Interviewer: The starting design is a 92-residue minibinder: GVEARLSGDIILMNVFVSSGRKPKVKQIAGQGDSFLFEVSKEVSEEELEEVMRAIAEVLREFRPEYPRMRVYVLATLEDGSEVVREFEVVTN

Its target is a glyoxalase from Planctobacterium marinum: MATGPGRMTPMLNVRDIFKSLDFYQQALGFELVSPMEELIHFRWGIIAADGTEFMLSESECAPKLESHIDPLSDNSWSVNFYFYPANIEQLHETLVANQFQPTELKMTDYGMQEFSIQDPDGHLLSFGAESNA

Here is the predicted structure of the unmutated complex.
């Protein structure tokens, strides 16, 4: 019988869970999937999109992570949440139009189109698609 | 009065309150028949009541599939305090 750790869900420490929720919903279409009462009373929730889940936990001590101009080139981050969107060009265009300030959509040395955004607390989200796919 | 629209499944509103102000209201979460809205600006208690009535009206129009809805409204009052108001909307 095969056993393993099960499915992983990152827990993001955030300064203002309602701002984080709004960001993930507006930018990436995440939806709250945990009970709303727990969001309200415990300032904790699970959000999901396209099979990916994040837990959000509000703390007054949540760090503000540094801004990165070109995070995929400078490698100064410790965690980078990497997504594989079905249409990276359309996602990038939508994020620009809606003022989410993504980095430039660029071809990398390893054959990917890529860009990044950061959430309100500075958590790094990157998006990639193969350039010849 | 109220102007309301959908952006995907997200309800966006401009509420015209009796004070003459126009607070913006955004749905920031929805789960089944439960909804969370955020009011964009500091509001008085009276203005918040007008916003809550406008939300109920809009929900009856935009979500008639739910006979009963639980609604949470996140707002900042004029003294700077943050509040969450909870109420039920019944459709007919």
């Amino acid at each position: 019988m095969a056993t393993g750790p099960g499915r992983m869900t990152p827990m993001l420490n955030v300064r203002d869970i309602f701002k984080s929720l709004d960001f993930y919903q507006q930018a990436l279409g995440f939806e709250l999937v945990s009970p709303m009462e727990e969001l309200i009373h415990f300032r904790w929730g699970i959000i999901a999109a396209d099979g990916t889940e994040f837990m959000l936990s509000e703390s007054e001590c949540a760090p503000k992570l540094e801004s990165h101009i070109d995070p995929l080139s400078d490698n100064s981050w410790s965690v980078n949440f990497y997504f594989y969107p079905a249409n990276i060009e359309q996602l990038h265009e939508t994020l620009v139009a809606n003022q989410f300030q993504p980095t430039e959509l660029k071809m990398t040395d390893y054959g990917m189109q890529e860009f990044s955004i950061q959430d309100p607390d500075g958590h790094l989200l990157s998006f990639g698609a193969e350039s010849n796919a | 009065g109220v102007e309301a629209r959908l952006s995907g499944d997200i309800i966006l509103m401009n509420v015209f309150v009796s004070s003459g102000r126009k607070p913006k209201v955004k749905q920031i979460a929805g789960q089944g028949d439960s909804f969370l809205f955020e009011v964009s600006k500091e509001v008085s208690e009276e203005e918040l009541e007008e916003v809550m009535r406008a939300i109920a009206e809009v929900l009856r129009e935009f979500r008639p599939e739910y006979p009963r809805m639980r609604v949470y409204v996140l707002a900042t009052l004029e003294d700077g305090s943050e509040v969450v108001r909870e109420f039920e909307v019944v459709t007919n």

How does the binder sit?

Designer: Every structure and outcome here is predicted, with no measurement behind it. The binder lays its strands across the target's helices and a loop. Binder I28, S34, L36, Y72, L74 and V84 cover a hydrophobic patch formed by target F18, M36 and I40. Binder K26 forms a salt bridge with target D22, and binder Q31 hydrogen-bonds to the backbone of target V33, S34 and M36.

Interviewer: In the binder, does Q to V at position 31, with Y to S at position 72, weaken binding?

Designer: Yes, it is predicted to, severely. No reliable pose emerges. Valine cannot make glutamine's side-chain hydrogen bonds, and serine lacks the ring that covers target M36 and I40, so either could be responsible.

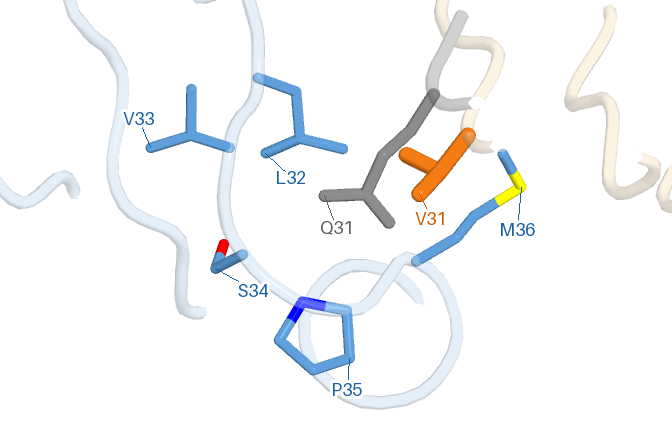
Q to V at position 31 beside target L32 to M36, with the old side chain gray, the new orange and the target blue. Throughout, dashed lines are the polar contacts of just the one model drawn; only those that persist from model to model count as bonds in the text.

Interviewer: Would Q to Y at position 31 make the binder better?

Designer: Probably, yes. Tyrosine trades those hydrogen bonds for packing along target L32, V33, S34 and P35, and binder A29 gains contact with target L32. A broad ring seems to suit this loop. This candidate becomes the reference, the design we build on and compare against.

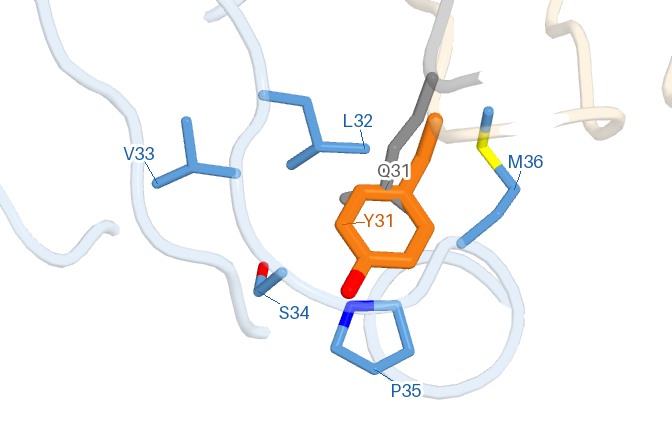
Q to Y at position 31, beside target L32 to M36.

Interviewer: Hypothetically, would Y to S at position 31 make binding worse or better?

Designer: Worse, by prediction. Serine only grazes target L32, S34 and M36, and is presumably too short to cover the loop.

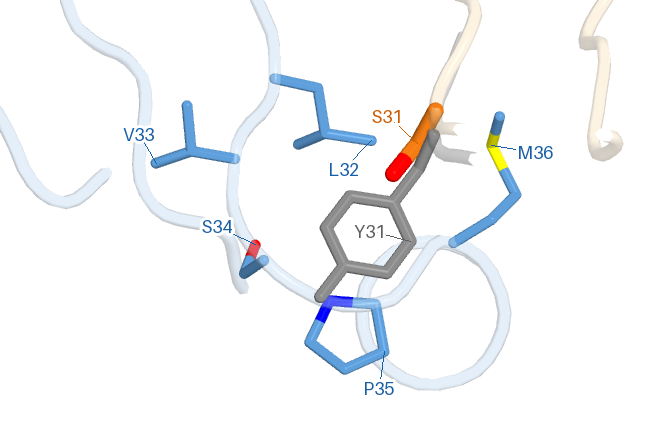
Y to S at position 31, beside target L32 to M36.

Interviewer: Is the candidate with K to N at position 26 a weaker or stronger partner?

Designer: Apparently neither, as modelled. The salt bridge to target D22 goes and asparagine finds no lasting contact, so that charge pair looks dispensable. The reference keeps lysine.

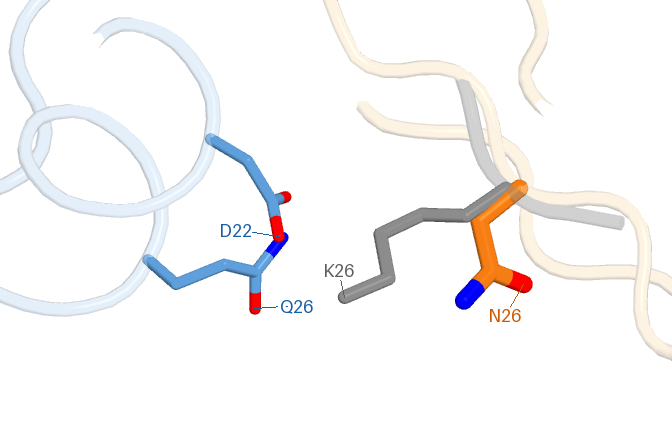
K to N at position 26, near target D22 and Q26.

Interviewer: Does S to I at position 34 weaken binding?

Designer: Yes, the predicted loss is large. Serine rests against target M36, and with isoleucine the binder cannot be confidently placed. A bulky, branched side chain may not fit.

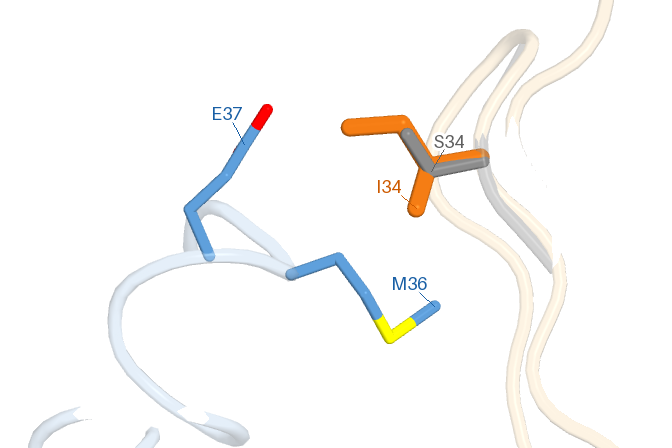
S to I at position 34, overlaid on the earlier pose near target M36 and E37.

Interviewer: Would Q to E at position 27 improve the binder?

Designer: Probably not; it looks unchanged. A backbone hydrogen bond to target Q25 fades to a light touch, while binder D9 no longer sits near the like-charged target E31. These effects may cancel. Glutamine stays.

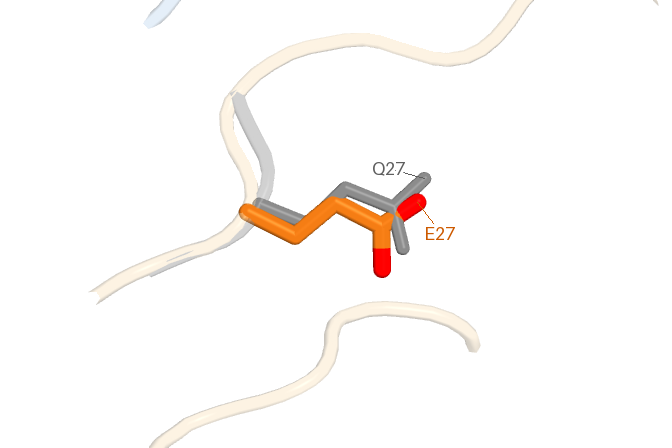
Q to E at position 27, with no target residue close enough to draw.

Interviewer: Would Y to T at position 72 make binding worse or better?

Designer: Far worse, the prediction says, with no dependable pose. Threonine probably cannot span target M36 and I40 as the ring does.

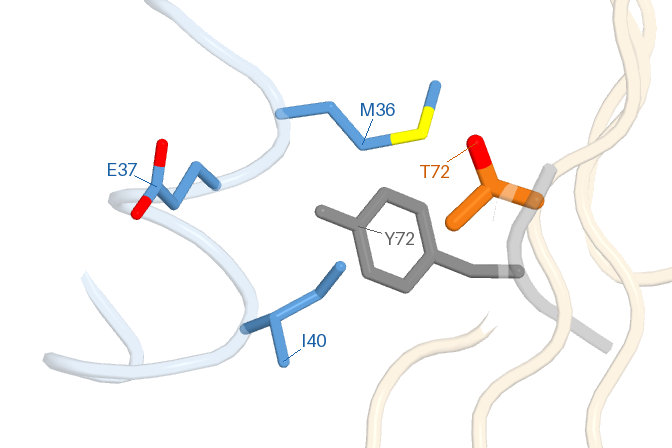
Y to T at position 72, near target M36, E37 and I40.

Interviewer: Does A to L at position 29 give a weaker or stronger partner?

Designer: Much weaker, as computed. Alanine tucks against target L32 and M36, whereas leucine leaves the placement uncertain, suggesting room for little more than a methyl group.

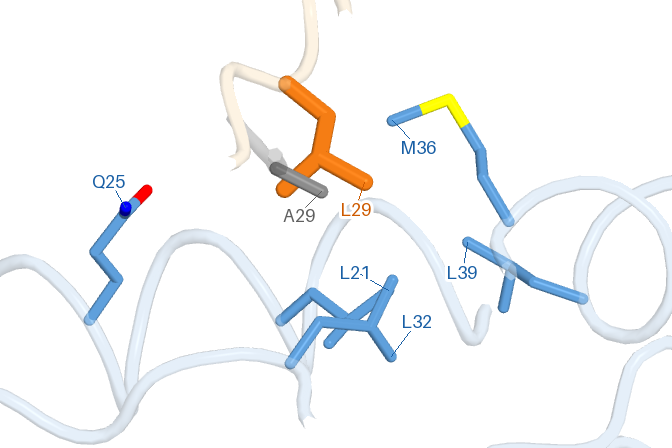
A to L at position 29, near target L21, L32 and M36.

Interviewer: Does L to Y at position 12, with G to A at position 30, weaken binding?

Designer: No, predicted binding strengthens. Leucine has no stable contact, but tyrosine hydrogen-bonds to target Q26. Alanine, like glycine, only brushes target L32 and M36, though it may steady the strand. The credit cannot be divided, and both mutations enter the reference.

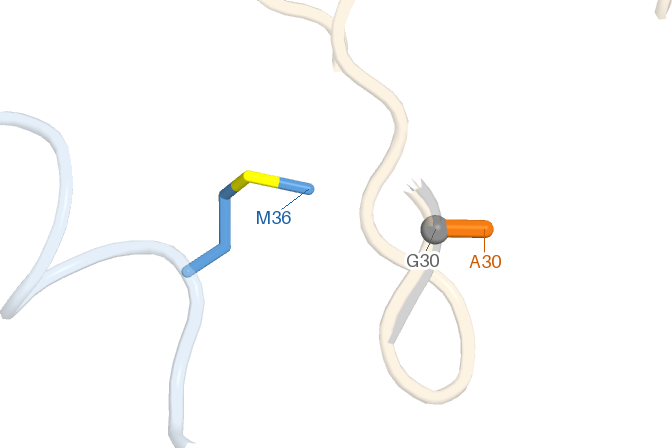
G to A at position 30, near target M36.

Interviewer: Would I to Y at position 10 make the binder better?

Designer: Probably not; it looks much the same. Tyrosine keeps the contact with target Q25 and adds packing and a hydrogen bond to target E31. Perhaps offsetting that, binder Q27 loses its backbone bond to target Q25, while binder A29 swaps target M36 for L21. Isoleucine stays.

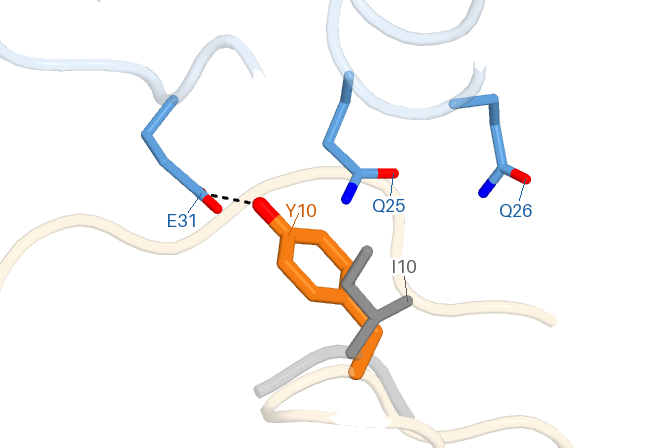
I to Y at position 10, near target Q25, Q26 and E31.

Interviewer: Hypothetically, would A to P at position 30, with L to I at position 36, make binding worse or better?

Designer: Far worse, by prediction, and no trustworthy pose remains. Proline may disrupt the strand, or isoleucine may spoil leucine's fit against the target's hydrophobic patch.

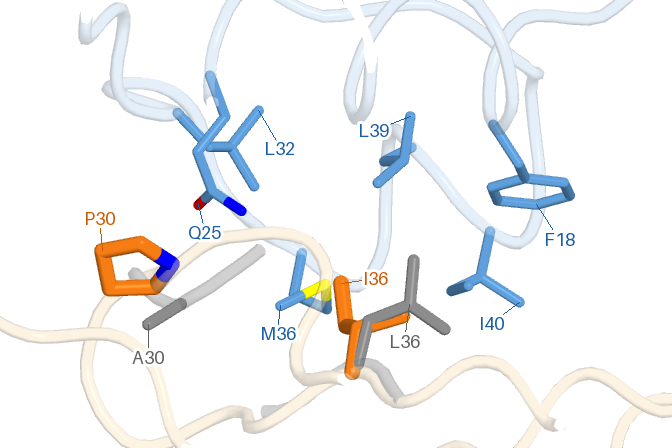
A to P at position 30 and L to I at position 36, overlaid on the earlier pose near target F18, L32, M36 and I40.

Interviewer: Is the candidate with A to V at position 4 and Y to A at position 31 weaker or stronger?

Designer: Weaker, it appears from the modelling. Position 4 has no lasting target contact either way, while alanine at 31 keeps only target L32. Lost loop coverage is the likelier cause, though it is not isolated.

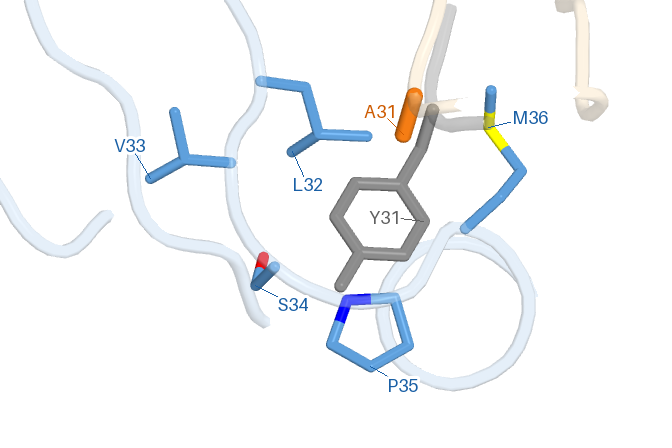
Y to A at position 31, beside target L32 to M36.

Interviewer: Does Y to V at position 31, with Y to L at position 72, weaken binding?

Designer: Yes, a large drop is predicted. Valine holds only L32 of the target loop, and binder A29 loses target M36. Leucine still reaches target M36 and I40, though perhaps less snugly than a ring.

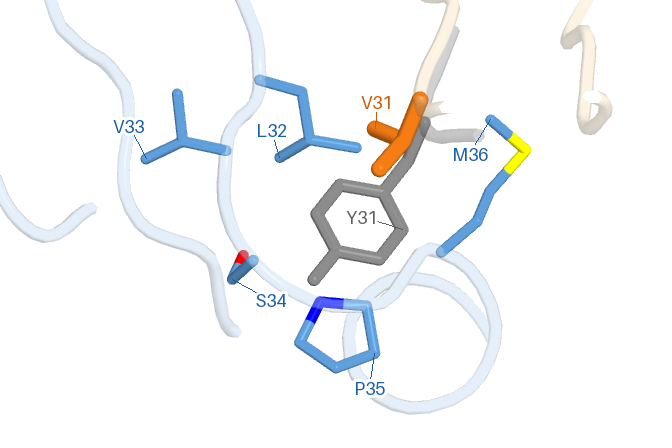
Y to V at position 31, beside target L32 to M36.

Interviewer: Would K to Q at position 26 improve the binder?

Designer: Probably not; it looks far worse. The salt bridge to target D22 becomes a hydrogen bond. Since asparagine loses the bridge harmlessly, the contacts do not explain this.

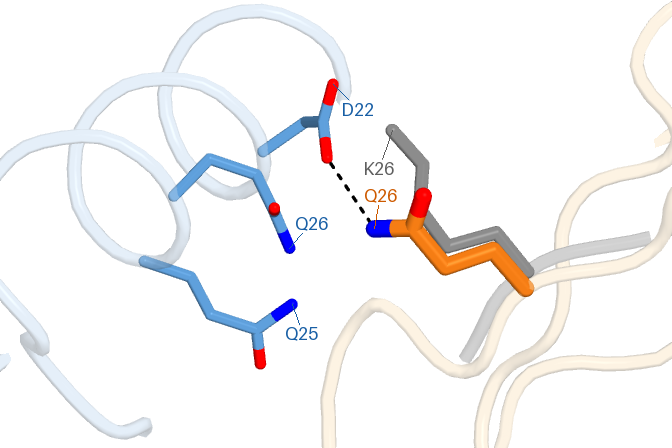
K to Q at position 26, near target D22, Q25 and Q26.

Interviewer: Would I to V at position 28, with Y to W at position 72, make binding worse or better?

Designer: Worse, as computed. Valine keeps target D22 and gains a backbone hydrogen bond to target Q25, but loses target F18. Tryptophan retains target M36 and I40 and adds E37, which also forms a salt bridge with binder R70. Uncovering target F18 or accommodating the larger ring may outweigh those gains.

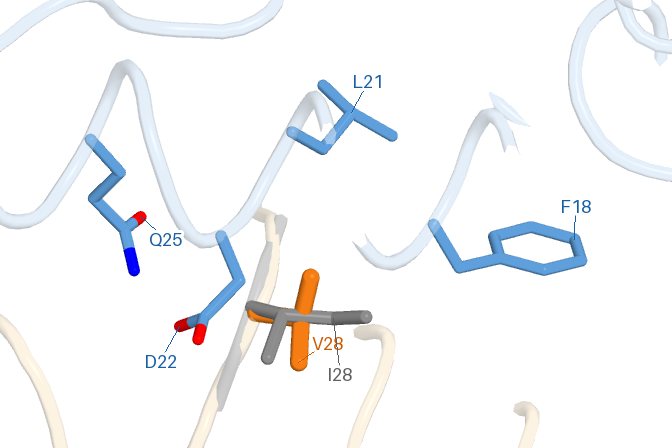
I to V at position 28, near target F18, L21, D22 and Q25.

Interviewer: Does L to H at position 74 give a weaker or stronger partner?

Designer: Stronger, the prediction suggests. Both residues lie against target F18, but histidine's flat ring may suit that aromatic neighbor better. Binder E82 gains a salt bridge to target R43, binder K26 settles against target D22, and binder E38 no longer sits near that like charge. Histidine joins the reference.

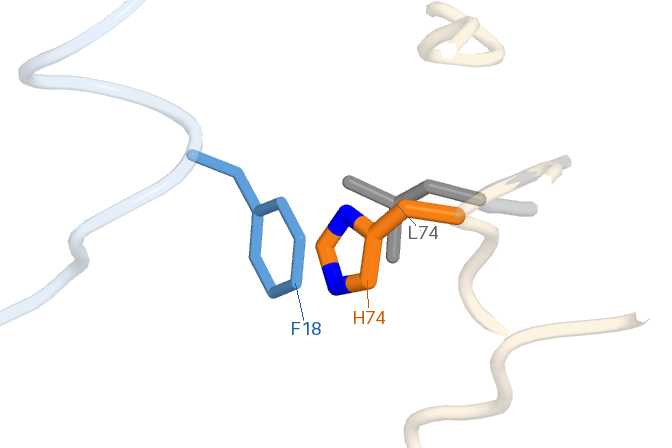
L to H at position 74, beside target F18.

Interviewer: Does K to L at position 26 weaken binding?

Designer: No, predicted binding looks unaffected. Leucine merely skims target D22, again suggesting that the salt bridge is optional. Lysine stays.

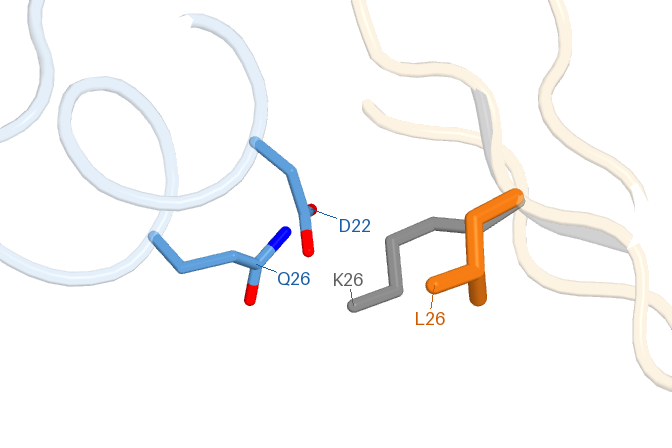
K to L at position 26, near target D22 and Q26.

Interviewer: Would E to Q at position 38 make the binder better?

Designer: Probably not; it looks unchanged. Both side chains only graze target F18, so this charge seems to matter little. Glutamate stays.

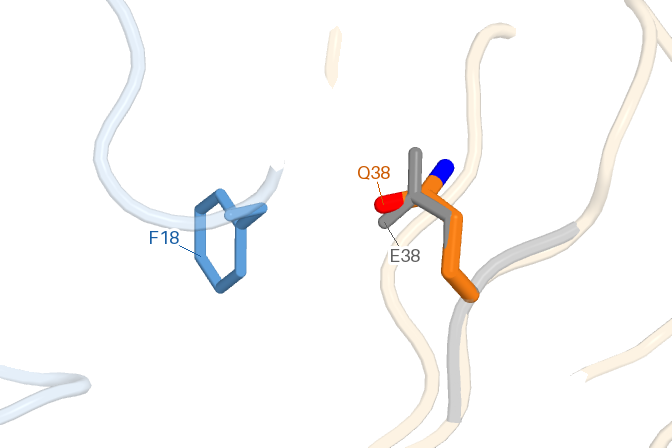
E to Q at position 38, near target F18.

Interviewer: Which design is best overall?

Designer: The one combining Q to Y at position 31, L to Y at position 12, G to A at position 30 and L to H at position 74. It is predicted to be far better than the start, with a confidently modelled interface: GVEARLSGDIIYMNVFVSSGRKPKVKQIAAYGDSFLFEVSKEVSEEELEEVMRAIAEVLREFRPEYPRMRVYVHATLEDGSEVVREFEVVTN

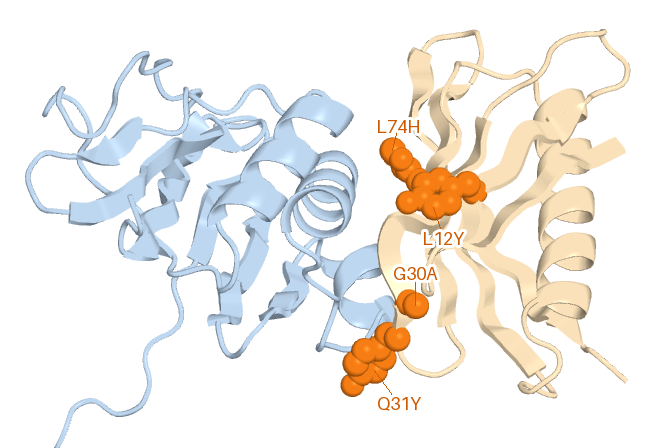
The final complex, with the target pale blue, the binder pale orange and the changed side chains as orange spheres.

Interviewer: What does this target want from a binder?

Designer: The predictions favor rings at three binder positions: tyrosine at 31 along the target's L32 to P35 loop, tyrosine at 72 over target M36 and I40, and histidine at 74 against target F18. They also favor keeping binder I28 and L36 on the hydrophobic patch, and pairing binder A30 with Y12, which reaches target Q26, although that evidence comes from combined mutations.

Binder positions 29 and 34, close against target M36, do best kept small. The salt bridge from binder K26 appears optional, yet glutamine there fares badly. Above all, the predictions argue against shrinking the rings at 31 and 72, adding bulk at 29 or 34 and, less certainly, putting proline into the strand at 30.